# Nanobody swaps against a DUF3168 domain-containing protein

A phenylalanine sits on a strand of the target, a DUF3168 domain-containing protein, beside a helix whose small alanine and glycine residues are flanked by charged ones. The starting nanobody is modelled against this surface.

Target: MSYTSGAALQAAVFDLLSGDAALGALLDGGIHDAPVPGTPSGSHVFLGPEDVIDRSDASGPGSEHRFTVSIVSDAPGFRRAKEIAARIGAILPEAPLALSEGRLVGLWFDRAQARRIEGGAVRRIDLRFRARIEG

Starting nanobody: EVQLLESGGGLVQPGGSLRLSCAASGRTFRIPIMAWFRQAPGKERELVSEIVLGFLIEYADSVKGRFTISRDNSKNTLYLQMNSLKPEDTAVYYCNAIRITLATESEYWGQGTLVTVSS

Modelled complex:
């Protein structure tokens, strides 16, 4: 059985971010498509949970995907985490993602939220995106 | 091809307030980072406040609690509300923007607006 359009989107986002040299230069822990146990040191990006909403119409199948890209960093202050967020928030919307299934109609940045975790030692920024996929 | 124009500077007494504006024109889409810097005579330019993606804000320690940055994307305008001004806030204030695309990253500066805090 084939993967869903959500799996295709997740893979395409992972490939885009992993292939971006400027983003790679900001990260010392890498990009992950699943949570890593514990609190890893350094600056990391995680692809978070995805909500899928059926948006099929008379023209055919379609869906809306809402997903989070999370930045976690133990660097002092929020400067490094904000640099990473700025890069992702700028390059991911309207990126020409090649999906293995379905066709990306659009991808949009919704909002960002920052917080401290681990008693203030670690900064987390969550970037929320919305994508529309047909087929 | 992004142009930044600051306004709102002037002379104000200690304890007073000013509101700076920075109007962006030209290719104003995909500007994830906007900021205010200042440069006092004989000093290096320093970051005052930064707003990333319209949500993520940072302030220099010396202005926390007194200054508020905000951005109106519909008007392509960045603001700095400066309250409880002190003589050490005297400087030329510069608007800064960083435009980021897959291909390029470009930094833009305004001409600056003078703020003088004096009796």
């Amino acid at each position: 059985m084939s993967y869903t359009s959500g799996a295709a989107l997740q893979a395409a986002v992972f490939d885009l971010l992993s292939g971006d040299a400027a983003l790679g230069a900001l990260l010392d822990g890498g990009i992950h498509d699943a949570p890593v146990p514990g609190t890893p040191s350094g600056s990391h990006v995680f692809l978070g949970p995805e909500d899928v909403i059926d948006r099929s119409d008379a023209s055919g199948p379609g869906s809306e995907h809402r997903f989070t890209v999370s930045i976690v960093s133990d660097a002092p202050g929020f400067r490094r985490a904000k640099e990473i967020a700025a890069r992702i928030g700028a390059i991911l919307p309207e990126a020409p993602l090649a999906l293995s299934e379905g066709r990306l109609v659009g991808l949009w940045f919704d909002r960002a939220q920052a917080r401290r975790i681990e008693g203030g030692a670690v900064r987390r920024i969550d970037l929320r995106f919305r994508a529309r996929i047909e087929g | 091809e992004v142009q930044l124009l600051e306004s709102g500077g002037g002379l104000v007494q200690p304890g007073g307030s000013l509101r700076l504006s920075c109007a962006a024109s030209g290719r104003t889409f995909r500007i994830p980072i906007m900021a205010w810097f200042r440069q006092a005579p004989g000093k290096e330019r320093e970051l005052v406040s930064e707003i990333v993606l319209g949500f993520l804000i940072e302030y220099a320690d010396s202005v926390k609690g007194r200054f508020t940055i905000s951005r109106d994307n519909s008007k392509n305008t960045l603001y700095l509300q400066m309250n409880s001004l002190k003589p050490e806030d005297t400087a030329v204030y510069y608007c800064n923007a960083i435009r980021i695309t897959l291909a390029t990253e470009s930094e833009y500066w305004g001409q600056g607006t003078l703020v003088t805090v004096s009796s």

Structures and outcomes alike are computed, with each effect drawn from comparing predicted interfaces and none measured. Numbering is sequential along each chain, not by an antibody scheme. All swaps are in the binder, and each variant is built on the best design so far, the incumbent.

## R30H, F55V and E58D

Predicted affinity goes up with R30H, F55V and E58D, and this variant becomes the incumbent. In CDR1, Arg30 has a salt bridge to the target's Glu94, whereas His30 finds no steady partner. In CDR2, Phe55 covers the target's Phe109, Arg111 and Ala112, while Val55 keeps only Ala112. Shortening Glu58 to aspartate reduces a salt bridge with the target's Lys82 to a graze. These lost contacts do not explain the gain.

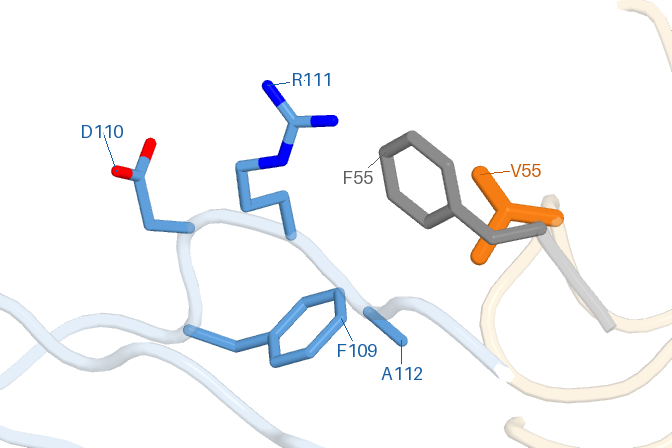
F55V beside the target's Phe109, Arg111 and Ala112, with the old side chain gray, the new one orange and target residues blue. Only one of the repeated predictions is pictured each time, with dashes for its possible hydrogen bonds; the text follows the consensus of the predictions, so the two can differ.

## V52W, I57N and I100F

The V52W, I57N and I100F variant's affinity is estimated to be far below the incumbent's. The model cannot place it with confidence. In the incumbent, Val52 and CDR3's Ile100 both rest on the target's Ala86, and Ile57 makes a backbone hydrogen bond to the target's Lys82. Aromatic rings may be too bulky so close to the helix, though the asparagine could also contribute.

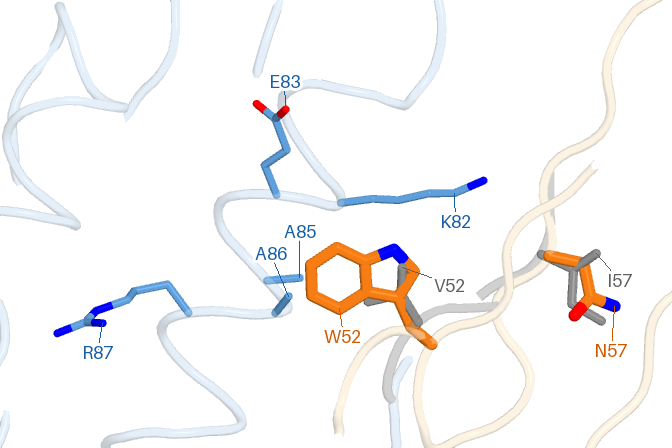
V52W and I57N, laid onto the earlier design's pose, near the target's Lys82 and Ala86.

## L53I, I57V and L102Y

Against the L53I, I57V and L102Y variant, the incumbent is predicted to be much the better binder. No reliable pose emerges. Leu53 normally lies between the target's helix (Ala85, Ala86, Gly89) and its Phe109, while Leu102 in CDR3 lies against the target's Ile91, Glu94 and Ala95. Reshaping either leucine could spoil a close fit, and the swap at 57 cannot be cleared.

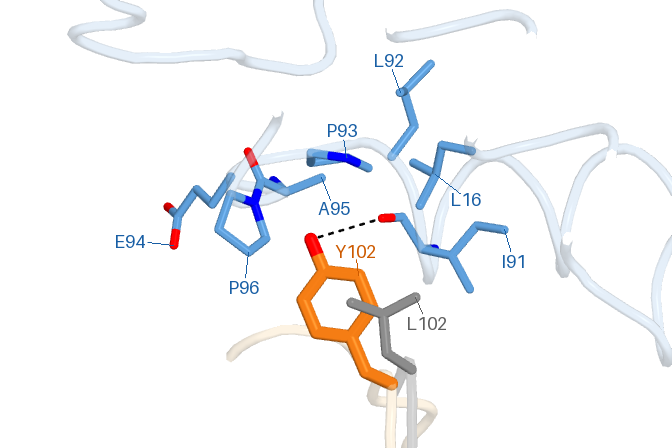
L102Y near the target's Ile91, Glu94 and Ala95.

## L56S, I100R and L102I

The computed effect of L56S, I100R and L102I is a large reduction in binding, with no trustworthy pose. Serine gives up the nonpolar bulk that Leu56 sets against the target's Lys82, Ala112 and Ile125. Arginine brings positive charge to where Ile100 meets the target's Arg87, and Leu102 changes shape as well. Any of these could be responsible.

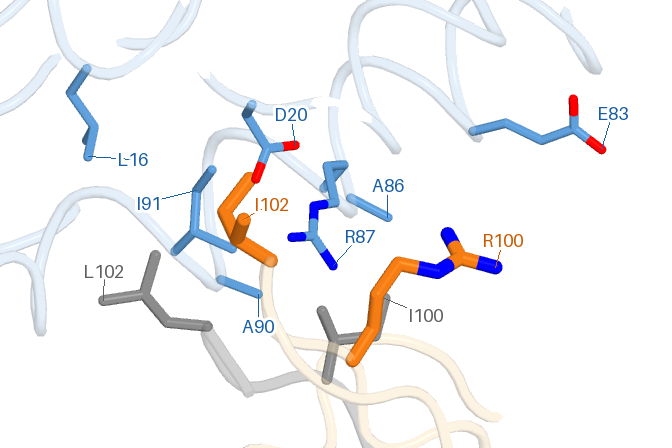
L102I and I100R, laid onto the earlier design's pose, near the target's Arg87, Ala90 and Ile91.

## L53F, L56I and D58E

With L53F, L56I and D58E, the incumbent is expected to remain by far the better binder. The variant's placement is uncertain. Glu58 merely restores the starting residue, so suspicion falls on the CDR2 leucines. Their replacements are still hydrophobic, which suggests that shape matters along the target's strands.

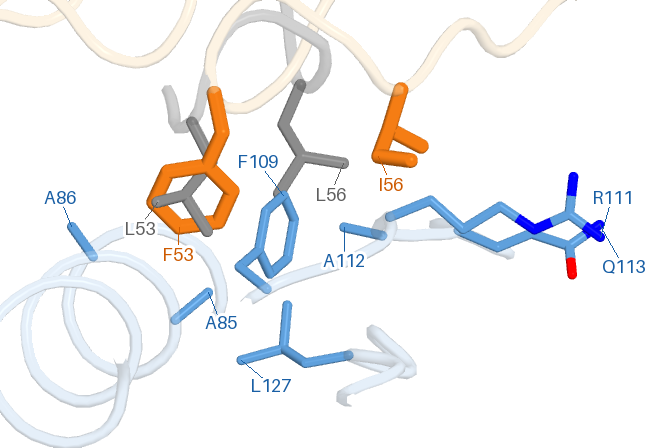
L53F and L56I near the target's Ala86, Phe109 and Ala112.

## T104E and E105Q

For the binder carrying T104E and E105Q, predicted association is favored over the incumbent's, and both swaps carry forward. They move a negative charge one step along CDR3. Thr104 has no steady contact, whereas Glu104 grazes the target's Arg87, as residue 105 does before and after. The acid may be better placed near that arginine, but the evidence is thin.

Elsewhere, Glu50 gains a salt bridge to the target's Arg79 and Val55 meets its Phe109, while Leu102 lets go of its Glu94.

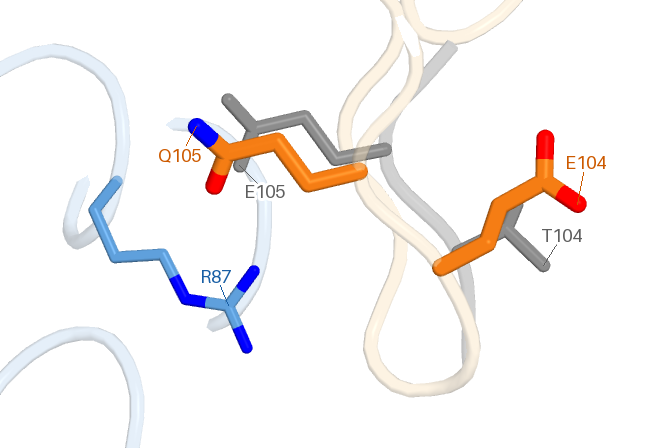
E105Q and T104E beside the target's Arg87.

## E50D, T101S and L102T

Predicted affinity drops sharply with E50D, T101S and L102T. Shortening Glu50 in CDR2 moves its salt bridge from the target's Arg79 to Lys82. Ser101 keeps the backbone hydrogen bond to the target's Arg87, and Thr102 still meets the target's Ile91, though with less nonpolar surface.

Leu56 gains the target's Gln113, but His30, Pro32 and Val52 lose contacts along the helix. The cost may lie in this looser seating.

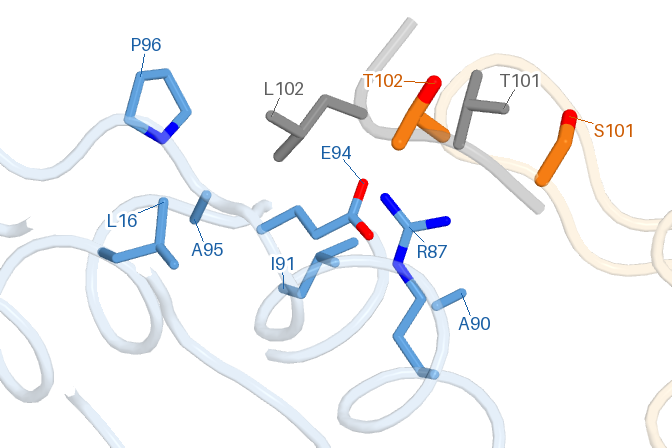
L102T and T101S near the target's Arg87 and Ile91.

## F29D and E107S

The F29D and E107S variant's affinity is estimated to be close to the incumbent's, so it is not kept. Neither position 29 in CDR1 nor 107 in CDR3 steadily touches the target, before or after, which fits the neutral result. Leu102 regains the target's Glu94 while Val55 loses its Phe109.

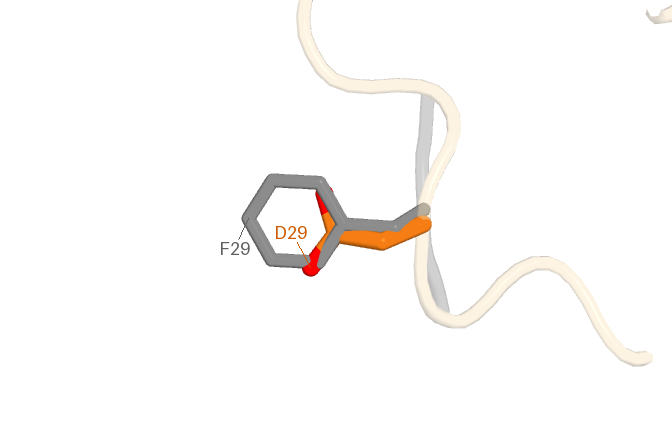
F29D, with no target residue close enough to draw.

## L53I and D58E

Between the incumbent and the L53I and D58E variant, the predictions strongly prefer the incumbent. The variant has no dependable pose. Asp58 by now forms a salt bridge with the target's Lys82, but so does glutamate in the starting design. That points to Ile53, whose branch near the backbone may fit poorly over the target's Ala86 and Gly89.

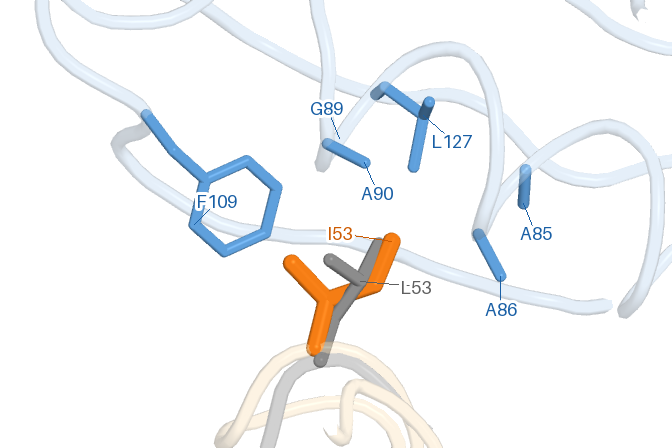
L53I near the target's Ala86, Gly89 and Phe109.

## V52P and L53I

The modelled effect of V52P and L53I on binding is a steep reduction. Again no convincing complex forms. Val52 rests on the target's Lys82 and Ala86 in the incumbent, and proline could distort CDR2 there. Since Ile53 recurs, proline's own share is unknown.

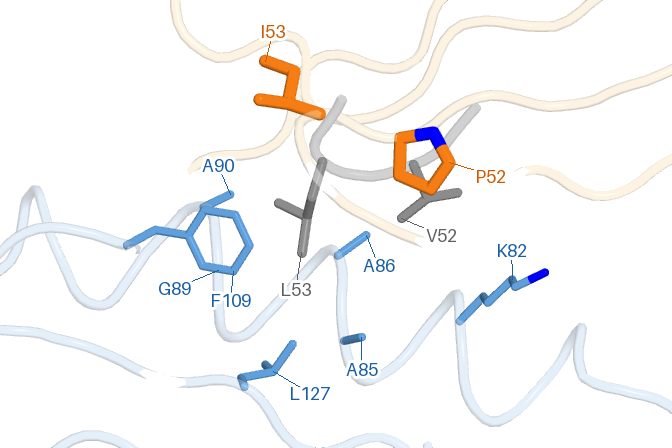
L53I and V52P, laid onto the earlier design's pose, near the target's Lys82, Ala86 and Phe109.

## L56Y, D58E and L102F

If L56Y, D58E and L102F go in, the incumbent is predicted to stay far ahead. The model settles on no clear pose. Rings replace the leucines that meet the target's Ile125 and Ile91, and may not fit those patches. The longer acid at 58 could also disturb the pairing with the target's Lys82.

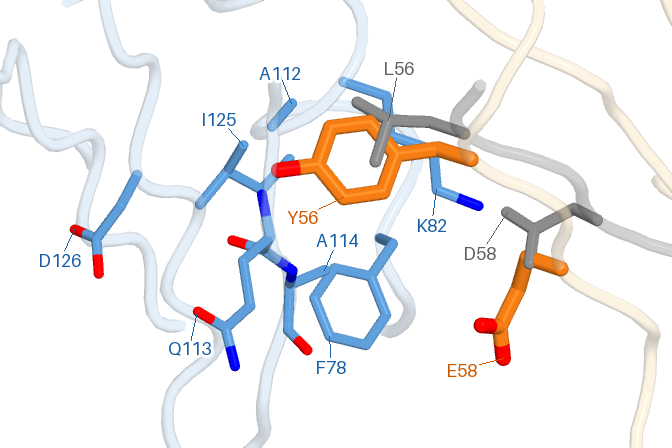
L56Y and D58E near the target's Lys82, Ala112 and Ile125.

## P32A, E50I and E107S

With P32A, E50I and E107S, computed association is favored over the incumbent's, and this variant takes its place. Ile50 trades the salt bridge with the target's Arg79 for packing on its Phe78, which Asp58 and framework Leu47 now also meet. Ala32 only brushes the target's Ala86 and Ala90, where proline packs more fully, and Ser107 makes no steady contact. Leu102 recovers its backbone hydrogen bond to the target's Glu94 as His30 loses touch with that residue.

Burying the Phe78 ring plausibly outweighs the lost ion pair, although no variant isolates E50I.

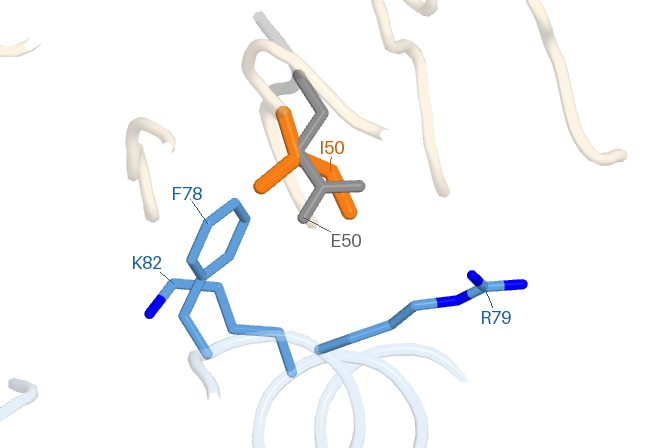
E50I near the target's Phe78, Arg79 and Lys82.

## L53V and L102I

Predicted affinity falls a long way with L53V and L102I, and the pose becomes uncertain. Both swaps replace leucine with a side chain branched next to the backbone. Valine may fall short of the target's Phe109, and isoleucine may sit badly against its Ile91 and Ala95.

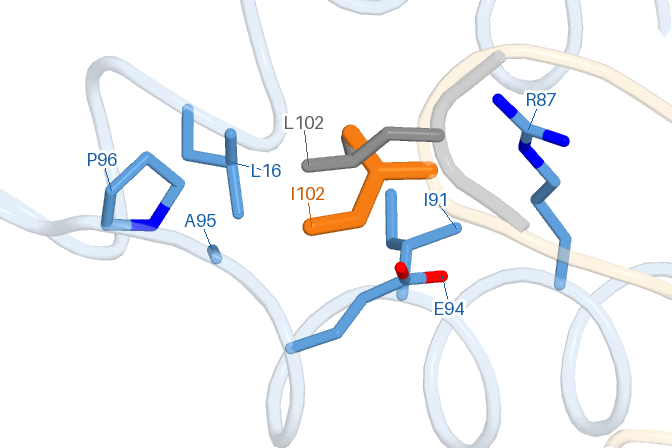
L102I, laid onto the earlier design's pose, near the target's Ile91, Glu94 and Ala95.

## V55I and I100L

The V55I and I100L variant's affinity is estimated to be much lower than the incumbent's. Ile55 reaches beyond the target's Phe109 to Arg111 and Ala112, much as the original phenylalanine does. Leu100 keeps the target's Ala86 and Ala90 but loses its Arg87. That loss may matter, or extra bulk at 55 may be unwelcome.

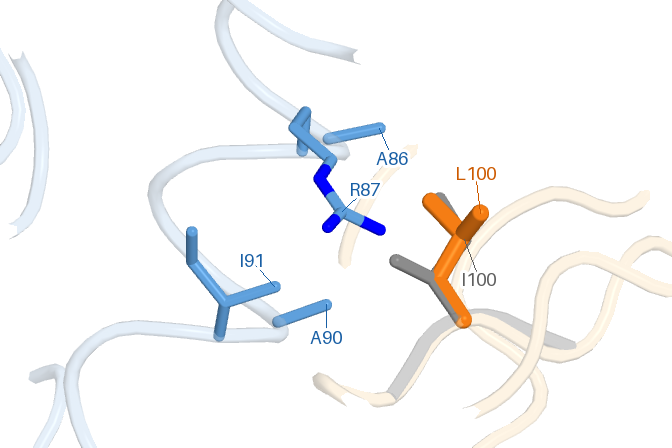
I100L near the target's Ala86, Arg87 and Ala90.

## A32V and Y59V

Compared with the A32V and Y59V variant, the incumbent is the better predicted binder. Val32 packs more fully on the target's Ala86 and Ala90, while Val59 in CDR2 loses tyrosine's light touch on the target's Phe78. Leu53 and Leu56 gain helix contacts, but Ile50 and Asp58 come off Phe78, and Val55 leaves the target's Phe109. Uncovering these rings probably costs more than the added packing returns.

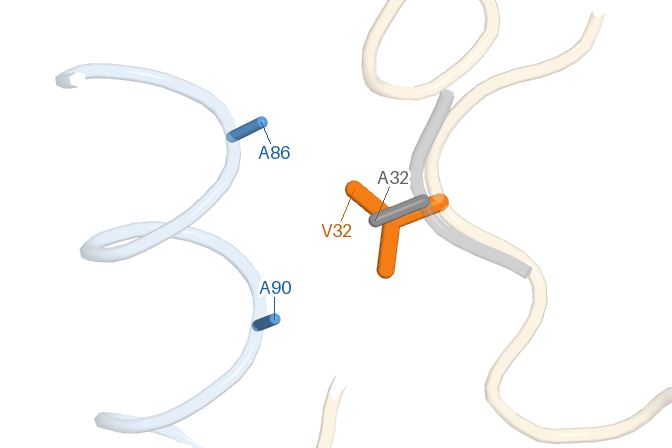
A32V beside the target's Ala86 and Ala90.

## The final design

The best design carries R30H, P32A, E50I, F55V, E58D, T104E, E105Q and E107S. It has a confidently modelled interface and is predicted to bind far better than the start.

Final nanobody: EVQLLESGGGLVQPGGSLRLSCAASGRTFHIAIMAWFRQAPGKERELVSIIVLGVLIDYADSVKGRFTISRDNSKNTLYLQMNSLKPEDTAVYYCNAIRITLAEQSSYWGQGTLVTVSS

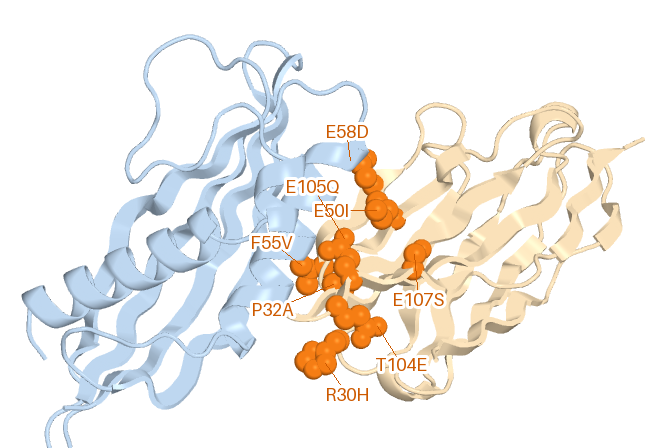
The final complex, with the target pale blue, the binder pale orange and side chains that differ from the start as orange spheres.

## What the predictions favor

The predictions favor medium-sized aliphatic side chains along the target's helix and strands. The binder's Ile33, Val52 and Ile100 gather at the target's Ala86. Leu53 spans the target's Gly89 and Phe109, with Val55 also on that ring. Leu56 covers the target's Ala112 and Ile125, Leu102 its Ile91 and Ala95, and Leu47 and Ile50 its Phe78.

Polar contacts complete the modelled interface. The binder's Asp58 pairs with the target's Lys82 and Arg123, Gln105 and the Thr101 backbone hydrogen-bond to its Arg87, and Leu102 makes a backbone hydrogen bond to its Glu94.

The predictions disfavor changing binder positions 52, 53, 56, 100 and 102, whether to rings, polar residues or even close aliphatic relatives. Every variant altering one of them fares far worse, although each also carries other swaps. Positions 29 and 107 appear tolerant, and the starting salt bridges from 30 and 50 appear dispensable.